The starting design is a 65-residue minibinder with two helices joined by a loop, and it lays both against ribosome-binding factor A from Buchnera aphidicola subsp. Baizongia pistaciae.

Target: MQKLNRSFKISNEIKKKISWIICYQLCDPRLFNILISVSSVNLSRDFSYAKIYVSILNNKNISFKEILTILQNSSKHIRYLLAKGIFLRIIPTLHFCHDSSYVNGTKITNLINNVLYNK

Starting binder: SEEAKKQLRESWAFLLGKANHFMRIAAENEEEMKSEIGQKAFERKMPILDEIAKDLYLIRKALNQ

The predicted pose of the binder on its target:
């Protein structure tokens, strides 16, 4: 159980640091009108690799695939920032995956209007 | 309709979750938020945060009649 507890602690620390980096340190203009949250971090057994699941609220002008591509193209920069904020022997390489557990579509405004103004 | 209201409750929870997550990260990083990096990030997100606040208000109103 000691090994599992340490892996869980490291995954949570990575989640916190990656969340700060994605939300507040990335300056790509294509991300300005979206909100990204980190749902979970899966860390490989040897800590060399981390799968980062992200949940996305987008502005309708950019696809989820394009957002993931932006994140993945930034992964070396994000990994550099992670290394500065965390003390580990091995800093994992990062792979970004979409958490699609919620499908909101582009209908929120239409749904509101339908309930408020159409009966 | 009950289906539309169900979808609105799901949308409300998702929107609130995204806004709360963004704000929670700021609260967890108070010192960094005093920096230019934190302030500029907040300014960049204000339009979508404002849209979320408006949508949350209207959804609440629609669900309460």
């Amino acid at each position: 159980m000691q090994k599992l507890n340490r892996s869980f602690k490291i995954s949570n620390e990575i989640k916190k640091k990656i969340s700060w980096i994605i939300c507040y340190q990335l300056c790509d203009p294509r991300l300005f009108n979206i909100l990204i949250s980190v749902s979970s971090v899966n860390l490989s057994r040897d800590f060399s690799y981390a799968k980062i699941y992200v949940s996305i609220l987008n502005n309708k002008n950019i696809s989820f695939k394009e957002i993931l591509t932006i994140l993945q193209n930034s992964s070396k920069h994000i990994r550099y920032l992670l290394a500065k904020g965390i003390f580990l022997r091995i800093i994992p390489t990062l792979h970004f995956c979409h958490d699609s557990s919620y499908v909101n579509g582009t209908k929120i405004t239409n749904l509101i209007n339908n309930v408020l103004y159409n009966k | 309709s009950e289906e539309a209201k169900k979808q609105l409750r799901e949308s409300w929870a998702f929107l609130l979750g995204k806004a709360n997550h963004f704000m929670r990260i700021a609260a967890e990083n108070e010192e960094e938020m005093k920096s230019e990096i934190g302030q500029k990030a907040f300014e960049r997100k204000m339009p979508i945060l404002d849209e979320i606040a408006k949508d949350l208000y209207l959804i609440r109103k629609a669900l309460n009649q």

Helix 1 runs from the target's helical I108, L111 and I112, across strand residues L35, S37 and L57, to W20 and Y24. The loop covers W20, and helix 2 returns past the target's F32 to L35, ending by V115 and L116. All structures and binding outcomes here are computed, with no experiment behind them.

## Mutant 1: L49->F

The verdict on L49->F is a large predicted loss. The binder's L49, on helix 2, only grazes target L35, and phenylalanine finds no lasting contact. Binder I48 also loses target L57, although a few contacts appear elsewhere. The ring may disturb the packing nearby.

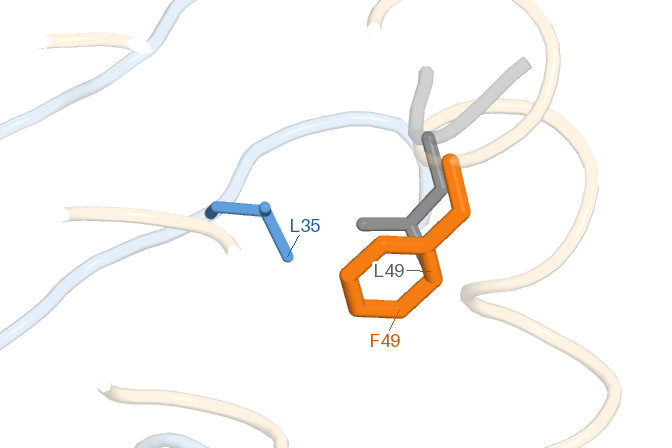
L49->F beside target L35, with the old side chain gray, the new one orange and the target blue. Here and below, any dashes link polar atoms that lie close in one sampled model; the description keeps to bonds found in a majority of the models.

## Mutant 2: F14->Y, I52->M, I59->R

This variant is one to drop, with far weaker predicted binding. In the parent (the best design so far), F14 and I52 rest on target L57, and I59 on target I108 and I112. The mutant cannot be placed reliably. Arginine against that greasy patch is a plausible culprit, but the three mutations arrive together.

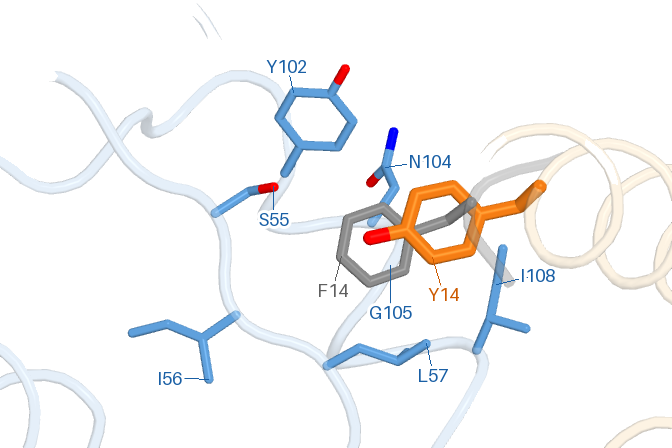
F14->Y near target I56, L57 and Y102.

## Mutant 3: K18->H

Of the parent and K18->H, the mutant is predicted to bind better. This helix 1 histidine keeps lysine's hydrogen bonds to target S37 and S55 and its packing across L35, I56 and L57, while binder H21 gains a hydrogen bond to S37. A compact, less flexible polar ring may suit these strands better than a long charged chain. H18 carries forward.

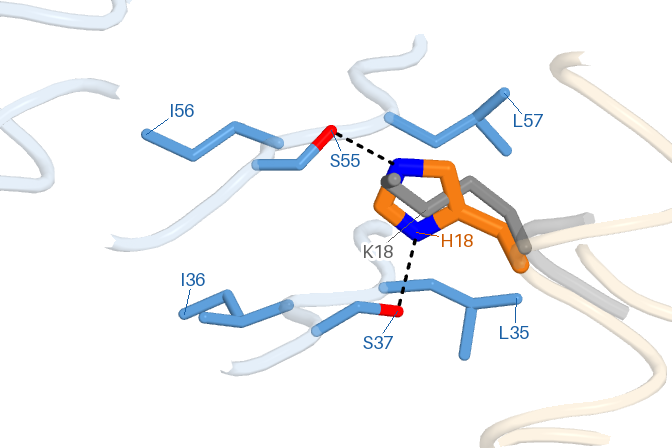
K18->H against target L35, S37, S55 and L57.

## Mutant 4: H21->N

With H21->N, predicted affinity falls sharply. The parent's H21, on helix 1, packs against target S37 and hydrogen-bonds to it. The mutant has no dependable pose, so its contacts cannot tell us why.

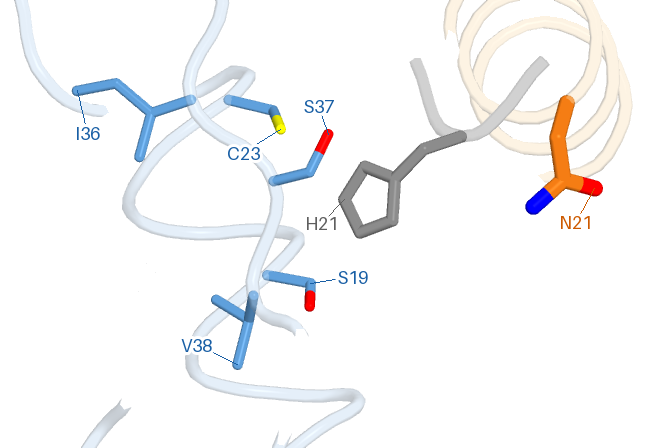
H21->N overlaid on the parent's pose, near target I36, S37 and V38.

## Mutant 5: S11->R

Introduce S11->R and you get an improvement in predicted binding. On helix 1, serine hydrogen-bonds to target Y102 and touches I108. Arginine keeps that bond, packs on Y102 and L111, and hydrogen-bonds to the backbone of N104 and T106. Its reach and multiple donors probably suit this target loop. Some peripheral contacts are traded, with binder A4 now meeting target N114 and V115. R11 joins the parent.

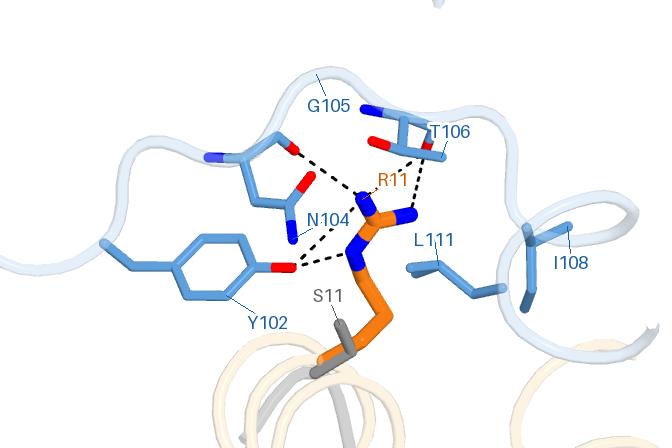
S11->R among target Y102, N104, T106 and L111.

## Mutant 6: H21->N, I25->V, G38->A

The short version for this trio: binding is predicted to improve. Binder N21 keeps the hydrogen bond to target S37 but loses one to the V38 backbone. V25, on helix 1, adds target C23 to its contacts with S19, W20 and Y24. On helix 2, A38 packs against target W20 and Y24, which glycine hardly reached.

A snugger fit around those aromatics is a reasonable explanation, though no single mutation can take credit. H21->N fared badly alone in an earlier parent, so its effect appears to depend on context. All three carry forward.

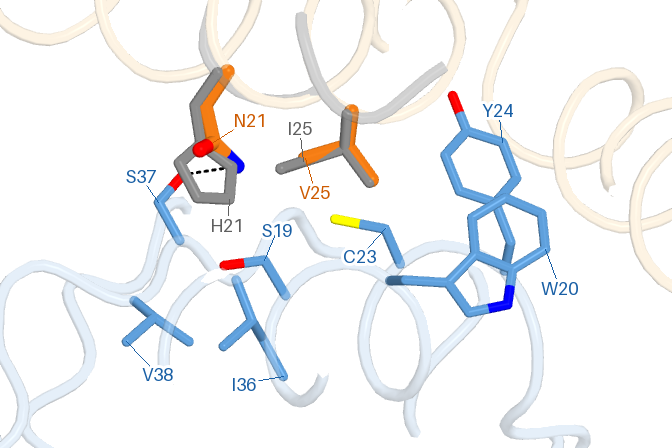
I25->V and H21->N near target W20, C23, Y24 and S37.

## Mutant 7: A4->V, R44->I, K45->V

The predicted verdict on these three is a heavy loss. In the parent, A4 touches target N114 and V115, R44 lies on F32, and K45 hydrogen-bonds to the backbone of L31, F32 and I34. The mutant has no trustworthy pose. Valine cannot replace lysine's side-chain bonds, which may matter, but the other two mutations could contribute.

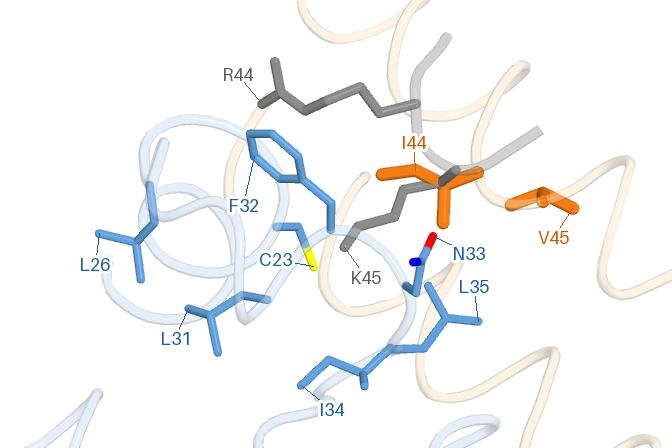
K45->V and R44->I overlaid on the parent's pose, near target L31, F32 and I34.

## Mutant 8: M33->L, R44->K, K45->E

This one goes too, as it is expected to bind much worse. Binder L33 and K44 keep their predecessors' contacts. E45 hydrogen-bonds to the target backbone at N33 and I34, giving up L31 and F32, and binder F42 loses target Y24. I suspect the charge reversal, since glutamate cannot donate to backbone carbonyls as lysine does, but it is not tested alone.

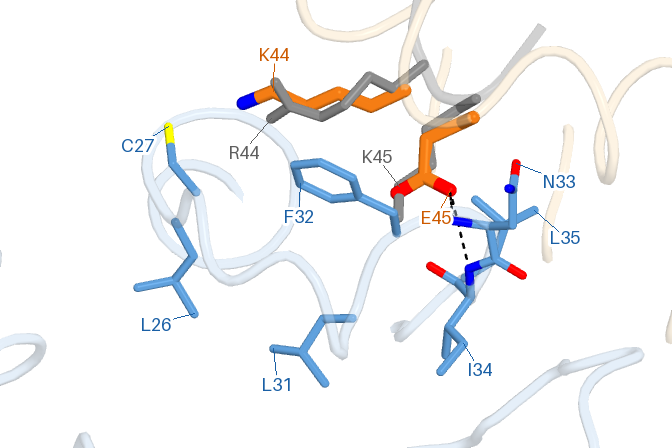
K45->E and R44->K beside target L31, F32, N33 and I34.

## Mutant 9: A41->V

Between the parent and A41->V, neither is clearly the better predicted binder. Both helix 2 side chains pack on target Y24, so the added bulk finds no new partner, and binder K45 loses its bond to the target's F32 backbone. A41 stays.

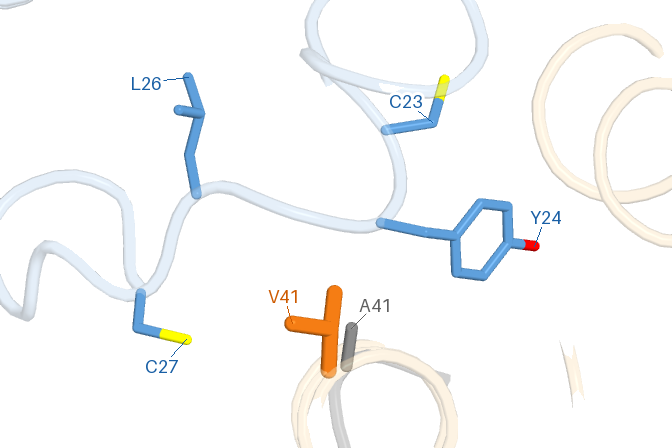
A41->V next to target C23 and Y24.

## Mutant 10: A38->I

With A38->I, predicted affinity is about preserved. Isoleucine meets the same target W20 and Y24 as alanine. There seems to be room here, but little reward for filling it, and the parent keeps A38.

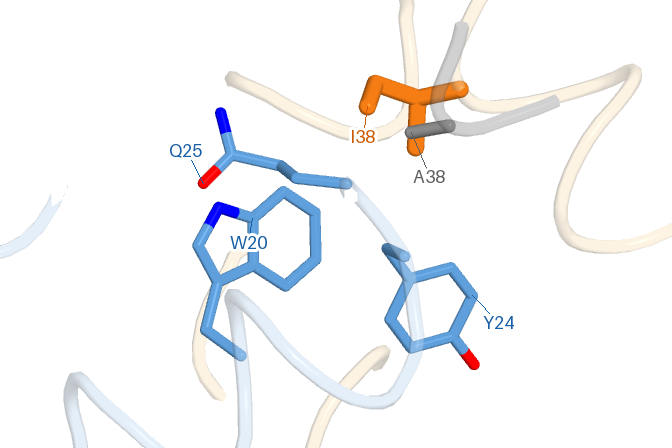
A38->I against target W20 and Y24.

## Mutant 11: L8->Y, R44->I, I48->K

Introduce these three and predicted binding declines steeply. Binder L8 nestles against target L111, I112 and V115, whereas tyrosine holds no stable contact, and nearby A4 and K5 also let go. K48 gives up isoleucine's packing on target N33, I34 and L35, while I44 still touches F32. Two largely hydrophobic contact sites go at once, and either could explain the drop.

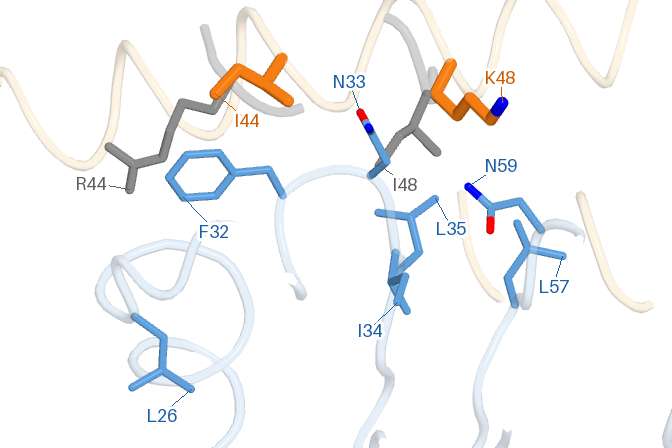
I48->K and R44->I near target F32, N33, I34 and L35.

## Mutant 12: E10->R

For E10->R, the prediction is little change. Both helix 1 residues lie against target Y102, and arginine adds a hydrogen bond to the S101 backbone. Neither that bond nor the opposite charge brings a clear benefit, so E10 stays.

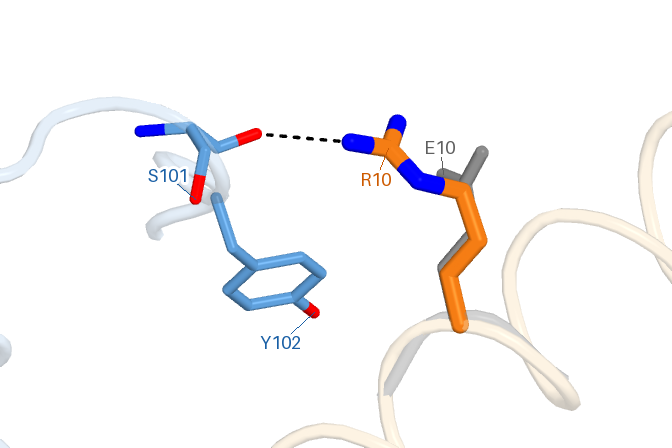
E10->R beside target S101 and Y102.

## Mutant 13: L58->A

The computed verdict on L58->A is neutral. In this parent, the helix 2 leucine only brushes target I112, as does alanine, so there is probably little to lose. L58 remains.

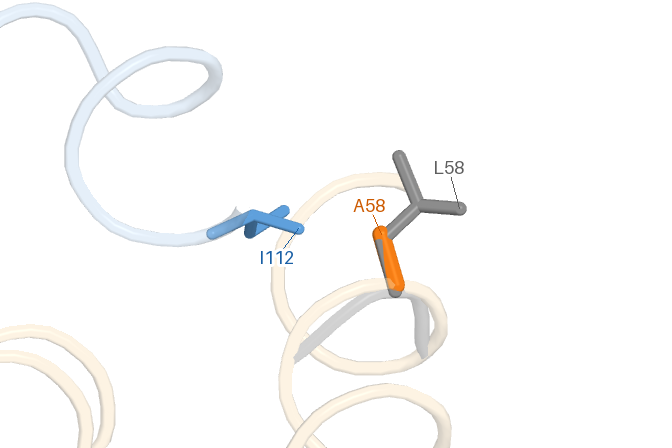
L58->A near target I112.

## Mutant 14: F14->Y

The F14->Y variant shows no real predicted gain or loss. The helix 1 ring still packs on target L57 and Y102 and adds a hydrogen bond to the I56 backbone, while binder A62 loses target L116. This tolerance points toward I52->M or I59->R in mutant 2, although the parent has changed since. F14 stays.

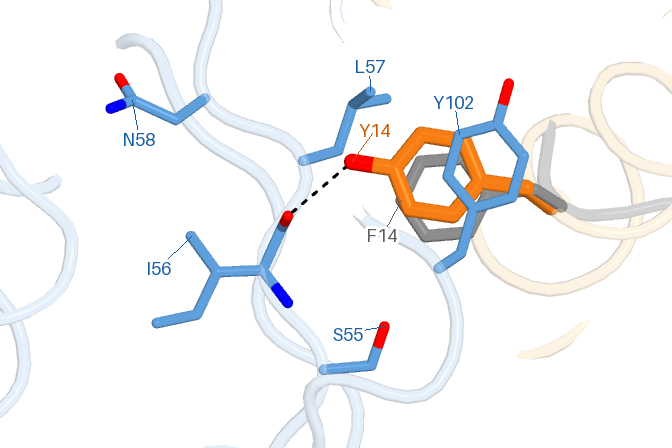
F14->Y among target I56, L57 and Y102.

## Mutant 15: Q7->H

Of the parent and Q7->H, neither leads in predicted binding. Both helix 1 side chains merely skim target N104 and L111, as fits a position on the rim. Q7 is kept.

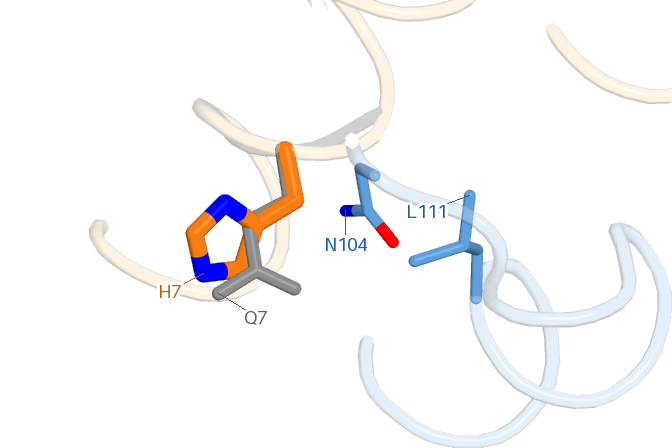
Q7->H near target N104 and L111.

## Mutant 16: M33->L

With M33->L alone, modelled affinity holds about steady. Either hydrophobic side chain lets the binder's loop cover target W20 and Y24. That shifts suspicion in mutant 8 toward positions 44 and 45. M33 remains.

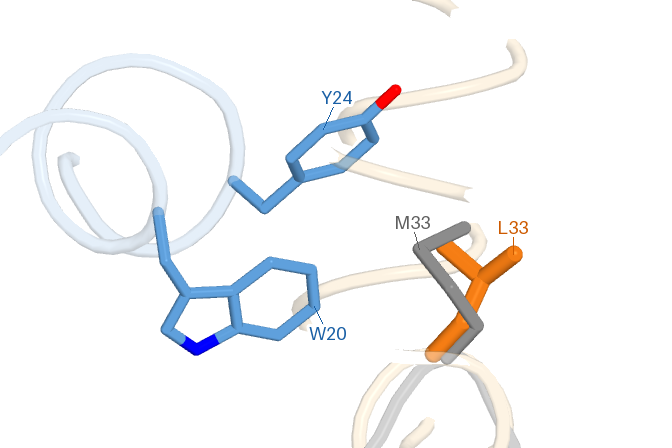
M33->L against target W20 and Y24.

## Mutant 17: L8->S, A38->G, R44->K

Make these three mutations and you get a large decline in predicted binding. Binder S8 loses leucine's hold on target L111, I112 and V115, A4 and K5 detach again, and the pose shifts. G38 scarcely reaches target Y24, while K44 still lies on F32. The echo of mutant 11 suggests that position 8 needs a well-fitted aliphatic side chain, though both mutants also change R44.

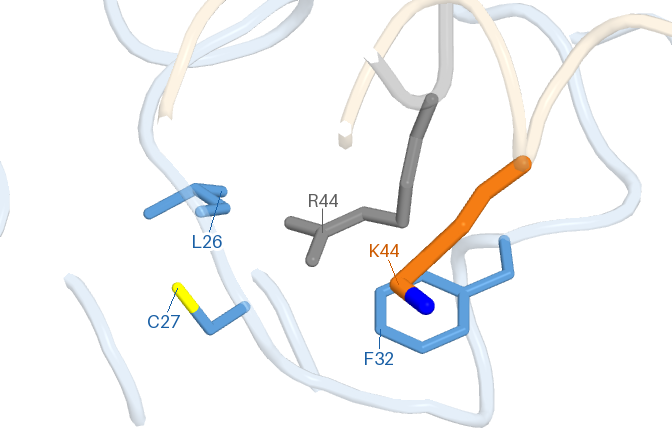
R44->K near target L26, C27 and F32.

## What this target wants

The best design is mutant 6, carrying S11->R, K18->H, H21->N, I25->V and G38->A. It is predicted to bind far better than the start, with a confidently modelled interface.

Final binder: SEEAKKQLRERWAFLLGHANNFMRVAAENEEEMKSEIAQKAFERKMPILDEIAKDLYLIRKALNQ

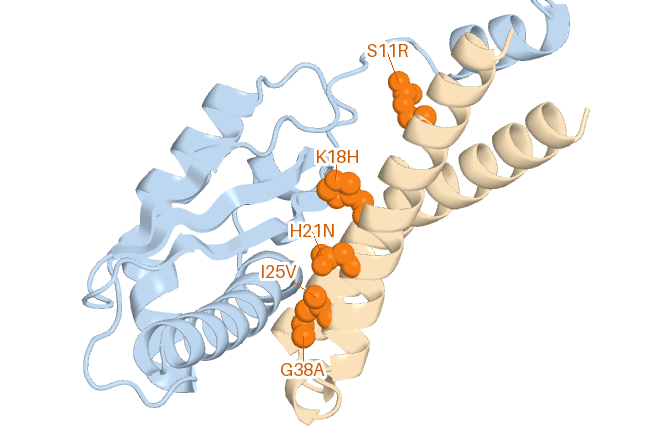
The final complex, with the target pale blue, the binder pale orange and side chains that differ from the start as orange spheres.

The predictions favor hydrophobic packing combined with well-placed hydrogen bonds. The clearest preferences, each shown by a single mutation, are binder R11 reaching into the target's Y102 to T106 loop and H18 bonding to S37 and S55. Around target W20 and Y24, they favor binder V25 and A38, in combination with N21 on target S37, alongside the unchanged F22 and methionine or leucine at 33. Either phenylalanine or tyrosine at 14 suits target L57 and Y102.

On less direct evidence, keep binder L8 and I59 on the target's hydrophobic helix, I48 and I52 near L35 and L57, R44 on F32, and K45 donating to the backbone from L31 to I34. Binder positions 7, 10 and 58 tolerate the substitutions tried, and extra bulk at 38 or 41 brings no predicted gain. Avoid phenylalanine at 49, and be wary of asparagine at 21 on its own, charges at hydrophobic contacts, and replacing L8 or K45.